Residue replacements in a minibinder for sporulation initiation phosphotransferase F

The target is bacterial sporulation initiation phosphotransferase F.

Target sequence: MPIEKLPDNTPPEAVSILIIDDDRSVREMMYEILSENGFQCLIAASGAEAIDLLKSRKGPIGGAIVDLEMRGMDGIQTFRELRRITQGMKVILMSGYHAPIQMDLLKDGFAGFLPKPFDIQNLLSIVNRIFLNR

Starting binder sequence: MEINERFAEFVMKRLKELYPNIPEKEQFNIVMAMLASFAWLRDEYGGKFGEVDFEELREEFKEEFGTFFPDYLEDLFEIFKDFIKKLQEEEKEQ

This is the structural model for those sequences.
Amino acid sequence: MPIEKLPDNTPPEAVSILIIDDDRSVREMMYEILSENGFQCLIAASGAEAIDLLKSRKGPIGGAIVDLEMRGMDGIQTFRELRRITQGMKVILMSGYHAPIQMDLLKDGFAGFLPKPFDIQNLLSIVNRIFLNR
Amino acid sequence: MEINERFAEFVMKRLKELYPNIPEKEQFNIVMAMLASFAWLRDEYGGKFGEVDFEELREEFKEEFGTFFPDYLEDLFEIFKDFIKKLQEEEKEQ
Repeated sequence: MPIEKLPDNTPPEAVSILIIDDDRSVREMMYEILSENGFQCLIAASGAEAIDLLKSRKGPIGGAIVDLEMRGMDGIQTFRELRRITQGMKVILMSGYHAPIQMDLLKDGFAGFLPKPFDIQNLLSIVNRIFLNR
Repeated sequence: MEINERFAEFVMKRLKELYPNIPEKEQFNIVMAMLASFAWLRDEYGGKFGEVDFEELREEFKEEFGTFFPDYLEDLFEIFKDFIKKLQEEEKEQ
């Protein structure tokens, strides 16, 4: 009996990326760019919202992009909590303004860093490299 | 000292030597971006640097950092390469 082929499945599903930035313009811009380029995106305006999304989601999340300068729960705290919940999660940190280098951040294993401001090419290049292993 | 801390301190020291008046924000961005690339590259090599094609690495470095840090680009690559070579020498002594 011939076995039914399953090749009509679409290519591997888009990578789910959690975008965390309290700046609505940045969040919406990144969402649009990444979605148009084959990524499924979840957006969060705060670390607390991001953590709730991560805990409630049953499917895999390929990684996160976290703004270091958020109100409330700051980006470093958010990064550490994401990594605690999902061991080995690849996280890109982004920053447009920051104080002197913090030694605690140097000890953590973030996967990439995206300086602000960035253009579309910068965003896609780092996301492809980090989240698609290219 | 942990390898990521060693790398970050190496980069900070070399940047201050080459650019004594580098703004803190710019130094932070450079160190963070280079640290991420270093950690990624070290993982690609399985935790130890053996044979490294520095010409290929230079081209990848230029693509990654050229838009963000154009004024520092060549110096940053030399710093990156110097640290990798330092690790290669340490690996041979073991």

Every structure here is a model, and every verdict on binding is a prediction drawn from the modeled interface, not a measurement.

The first variant is F28L+A33I, both in the binder's second helix. In the starting design, which serves as the parent, F28 rests against the target's L68, I101 and F113, and A33 also touches F113. The variant scores below the parent and cannot be placed reliably on the target. Leucine may fill less of this hydrophobic patch than a ring does, or isoleucine may crowd F113, but the pair cannot be separated.

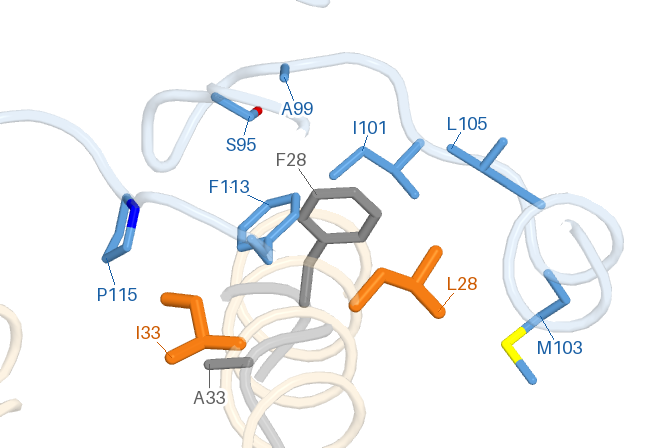
F28L+A33I near target I101, L105 and F113, with old side chains gray, new ones orange and target residues blue. The close-ups each come from a single predicted structure, whose polar contacts are dashed; only those that persist from model to model count as bonds in the text.

E24F+W40Y alters opposite ends of that helix. E24 has no consistent partner on the target, and W40 only grazes its R129 and I130. This one falls far below the parent, with no dependable binding mode. The old contacts are too sparse to explain such a drop.

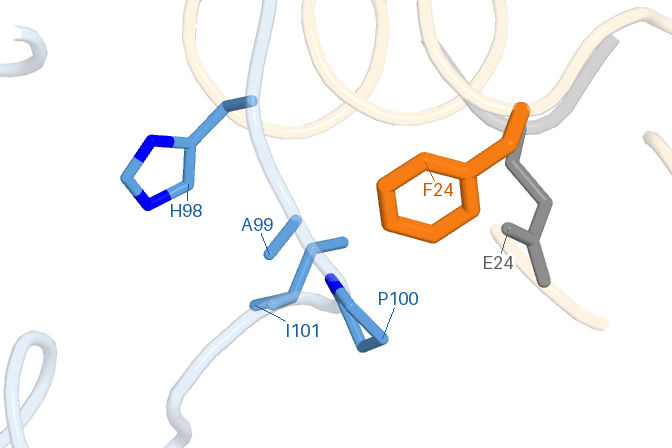
E24F beside target H98, A99, P100 and I101.

M32S+L35I addresses the middle of the helix, where M32 lies against target L105, F110 and F113, and L35 against L106 and F110. It scores below the parent. S32 keeps only F113 and I35 only L106, so neither reaches F110. A short, polar serine is probably a poor substitute for methionine on so greasy a surface, although the isoleucine may contribute too.

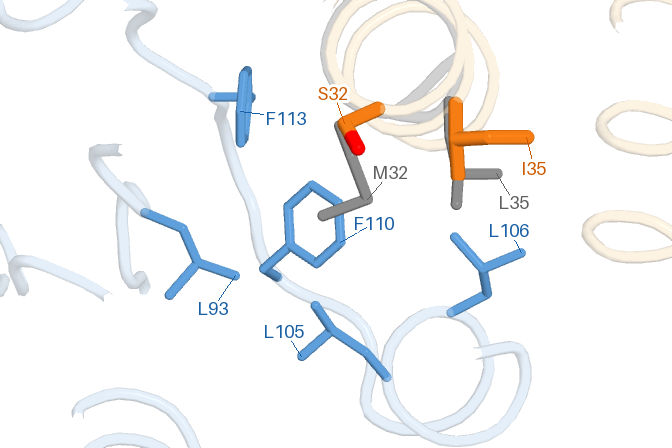
M32S+L35I facing target L105, L106, F110 and F113.

W40E replaces only the tryptophan that skims target R129 and I130. The variant scores above the starting design and becomes the parent. E40 itself just brushes target A111, and the other changes lie elsewhere. The binder's N4 gains a hydrogen bond to the backbone of target L106, its N29 reaches P115 and its E64 settles against R129, while its K25 stops packing on G96. Removing a bulky, little-used ring may let the binder seat better, and an acid plausibly suits a neighborhood containing the target's K90 and R129.

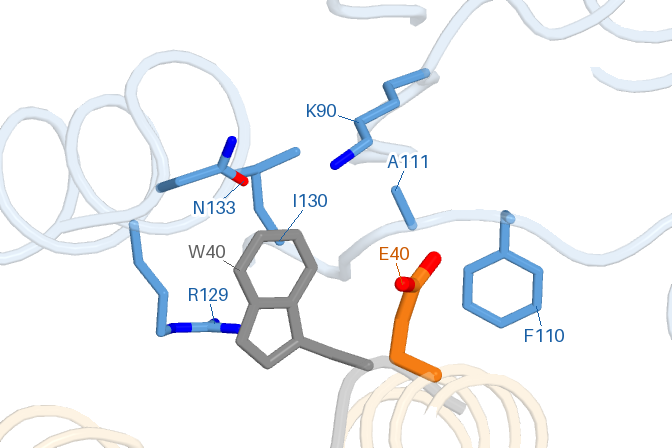
W40E among target K90, A111, R129 and I130.

In N29D+E64A, the asparagine being replaced touches target F113 and P115, and the glutamate, in the third helix, both packs against target R129 and forms a salt bridge with it. The pair scores above the parent and is carried forward. D29 keeps both neighbors, and A64 still touches R129 without the charge pairing. The binder's K25 trades its hydrogen bond to target G96 for simple packing, and its A33 leaves F113. These contacts do not account for the gain, but the salt bridge is evidently dispensable in the model.

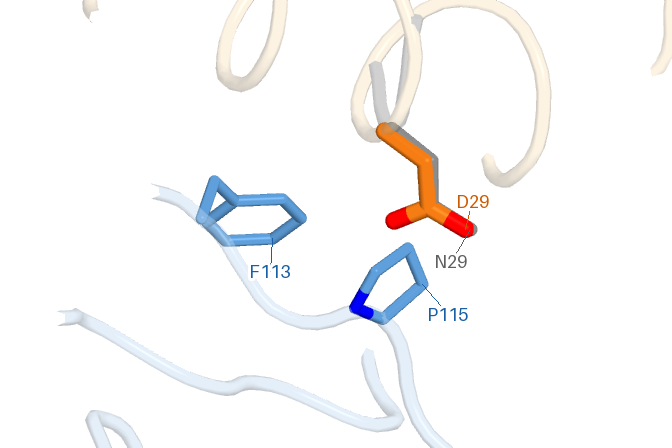
N29D next to target F113 and P115.

F28V+E63D shortens two side chains. F28 now sits among target H98, I101 and F113, whereas E63, in the third helix, hardly reaches target S125. The result is far below the parent, and the model finds no convincing placement. The lost ring is the likelier cause, since valine can hardly span the same patch, but E63D is not tested alone.

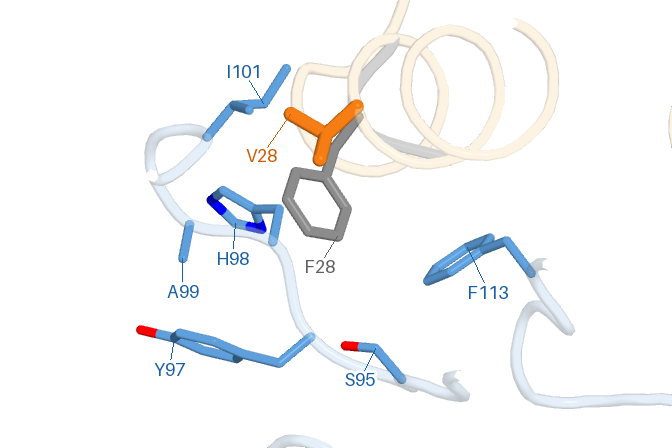
F28V, overlaid on the parent's pose, near target H98, I101 and F113.

A64F+F68L adds one ring to the third helix and removes another. A64 touches target R129, and F68 lies across target L114, P115 and N122. This variant scores below the parent. F64 reaches I126 as well as R129, but the leucine at binder position 68 retains only N122. The added ring apparently fails to make up for the lost packing on L114 and P115, and could carry a cost of its own.

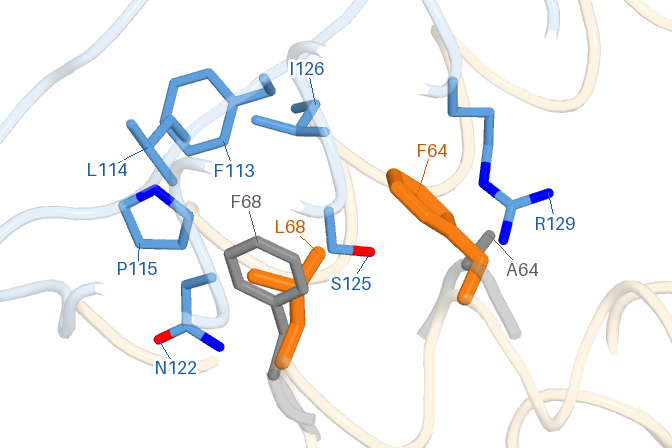
A64F+F68L against target L114, P115, N122, I126 and R129.

D29E+M32E returns to the second helix, where D29 contacts target F113 and P115, and M32 contacts F110 and F113. It lands far below the parent, without a trustworthy pose. Burying a carboxylate against two phenylalanines means stripping its water with no compensating partner, which makes M32E the main suspect, though the longer acid at 29 may also matter.

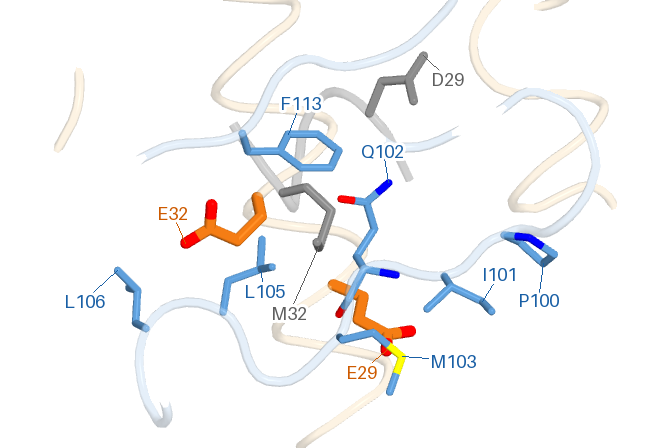
D29E+M32E near target I101, L105, L106 and F113.

L35V+T67P replaces a leucine that leans on target L106 and F110, and a third-helix threonine whose backbone hydrogen-bonds to target N122. The variant scores above the parent and takes its place. V35 holds only L106, and P67 preserves the backbone bond, presumably through its carbonyl, since proline has no amide hydrogen. The binder's E40 now forms a salt bridge with target K90, while its K25 loses G96. A smaller side chain at 35 or a stiffer backbone at 67 might adjust the seating, but neither can claim the credit alone.

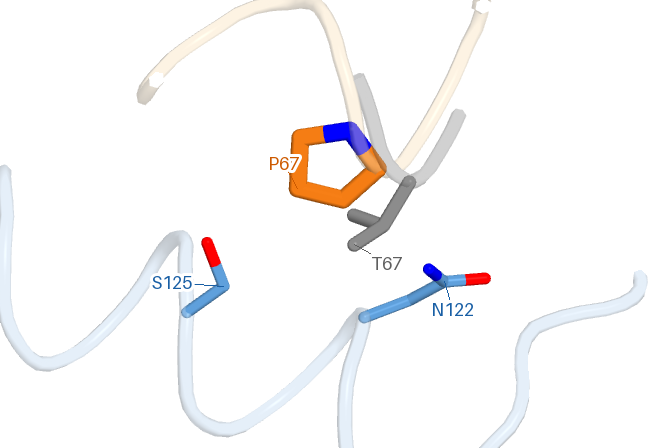
T67P beside target N122 and S125.

M32F+F68L changes the methionine on target F110 and F113, and the phenylalanine that now covers target L114, P115, N122 and I126. It scores far below the parent, and its position on the target becomes uncertain. Both replacements are hydrophobic, so shape is the probable issue. A rigid ring may not fit where flexible methionine does, and leucine at 68 has already appeared in a losing pair.

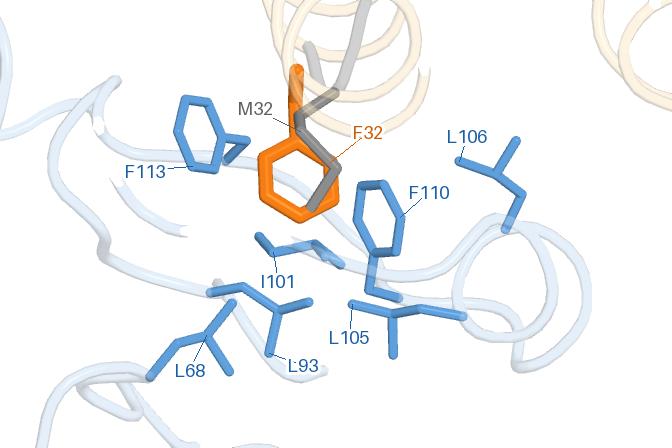
M32F amid target L105, L106, F110 and F113.

E9S+V35D involves the first helix, where E9 lies against target M103, and the second, where V35 meets target L106. The pair comes out far below the parent and yields no reliable complex. Aspartate would put a charge against a leucine where the other residues tried at 35 are all hydrophobic, and serine may be too short to reach M103. Either could be responsible.

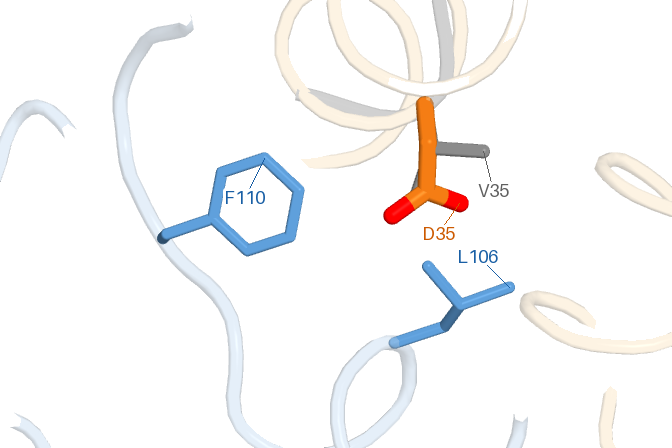
V35D, superimposed on the parent's pose, by target L106 and F110.

F28A+M32P replaces neighbors one turn apart that together cover target H98, I101, F110 and F113. This scores far below the parent, with no credible docking. Alanine removes the ring, and proline in mid-helix would be expected to disturb the backbone hydrogen bonds, so both the hydrophobic face and its support probably suffer.

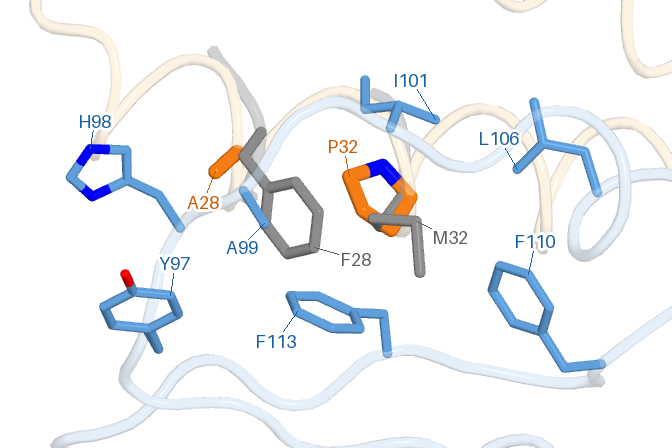
F28A+M32P, set on the parent's pose, opposite target H98, I101, F110 and F113.

A8I+P67Y enlarges the first-helix alanine touching target M103 and the proline whose backbone bonds to target N122. The variant ends up far below the parent. I8 shifts to L106, and Y67 packs against N122 without the hydrogen bond. The binder's E5 gains a salt bridge to target K107, its M32 reaches L106 and its V35 reaches F110, but its E2 loses K107, and its N4 loses both packing and hydrogen bond at L106. The extra bulk seems to displace the first helix, and the new contacts apparently cannot offset two lost hydrogen bonds.

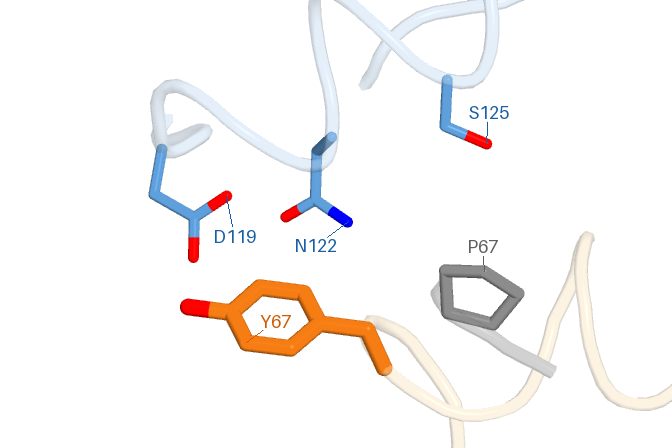
P67Y near target D119, N122 and S125.

E24I is a single replacement of a glutamate that, in the current parent, rests against target H98. It scores below the parent. I24 touches the same histidine, so the contacts offer no explanation. This edge position may simply prefer a polar side chain, which would also fit the earlier result with E24F.

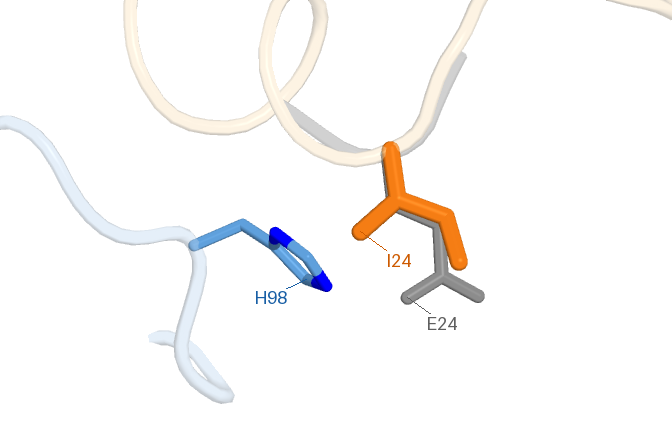
E24I alongside target H98.

S37E+E40A moves an acid along the second helix. S37 scarcely touches target R129, while E40 pairs with target K90 and packs against A111. The variant scores about level with the parent, which is retained. E37 forms a salt bridge with R129, and A40 has no lasting contact. The binder's E5 also pairs with target K107, and its K25 regains G96. One peripheral salt bridge appears to be roughly exchangeable for another.

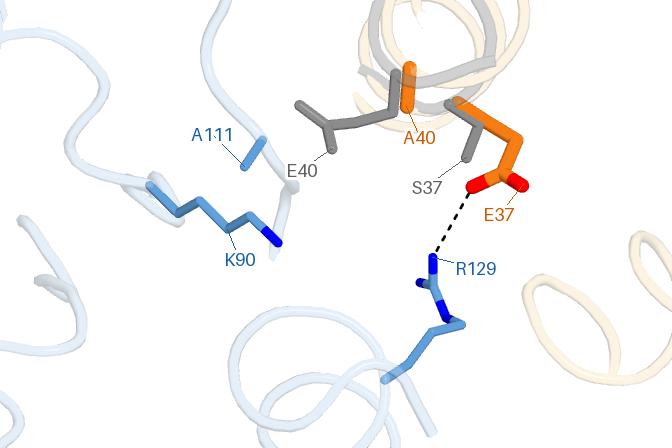
S37E+E40A with target K90, A111 and R129.

E2D+E9F changes the glutamate in the binder's N-terminal loop that touches target K107, and the one lying against target M103. It scores far below the parent, and no pose emerges with confidence. Aspartate has less reach and phenylalanine might crowd M103, but these two modest contacts do not readily explain so large a loss.

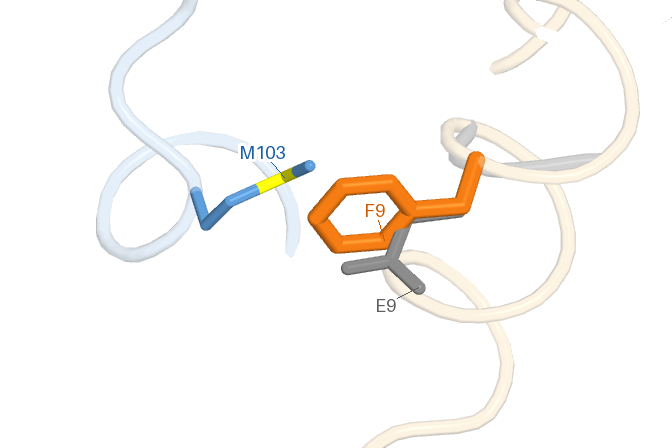
E9F, overlaid on the parent's pose, next to target M103.

The best design is therefore the one produced by L35V+T67P, carrying N29D+L35V+W40E+E64A+T67P in all. It scores far above the starting design, and its predicted interface is confident.

Final binder sequence: MEINERFAEFVMKRLKELYPNIPEKEQFDIVMAMVASFAELRDEYGGKFGEVDFEELREEFKEAFGPFFPDYLEDLFEIFKDFIKKLQEEEKEQ

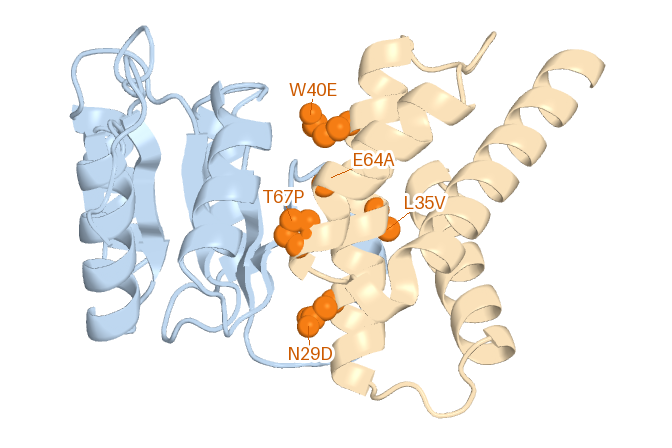
The final complex, with the target pale blue, the binder pale orange and side chains that differ from the start as orange spheres.

The predictions favor a closely fitted hydrophobic face on the binder's second helix. That means an aromatic F28 against target H98, I101 and F113, a flexible M32 against F110 and F113, and a compact nonpolar V35 against L106, flanked by V31 on I101 and A36 on F110 and G112. The third helix supplies another ring, F68, over target L114, P115, N122 and I126. Every variant that replaces F28, M32 or F68 scores below its parent, although each carries a second replacement.

Around this core, the favored design keeps small residues at binder positions 8 and 64, along with hydrogen bonds from its N4 to the backbone of target L106 and from its P67 backbone to target N122. At the rim, the models prefer glutamate to isoleucine at 24 and to tryptophan at 40, and accept aspartate at 29, while individual salt bridges seem negotiable. They argue against shrinking the two rings, putting charge or proline into the hydrophobic face, and adding bulk at the edges merely to reach more of the target.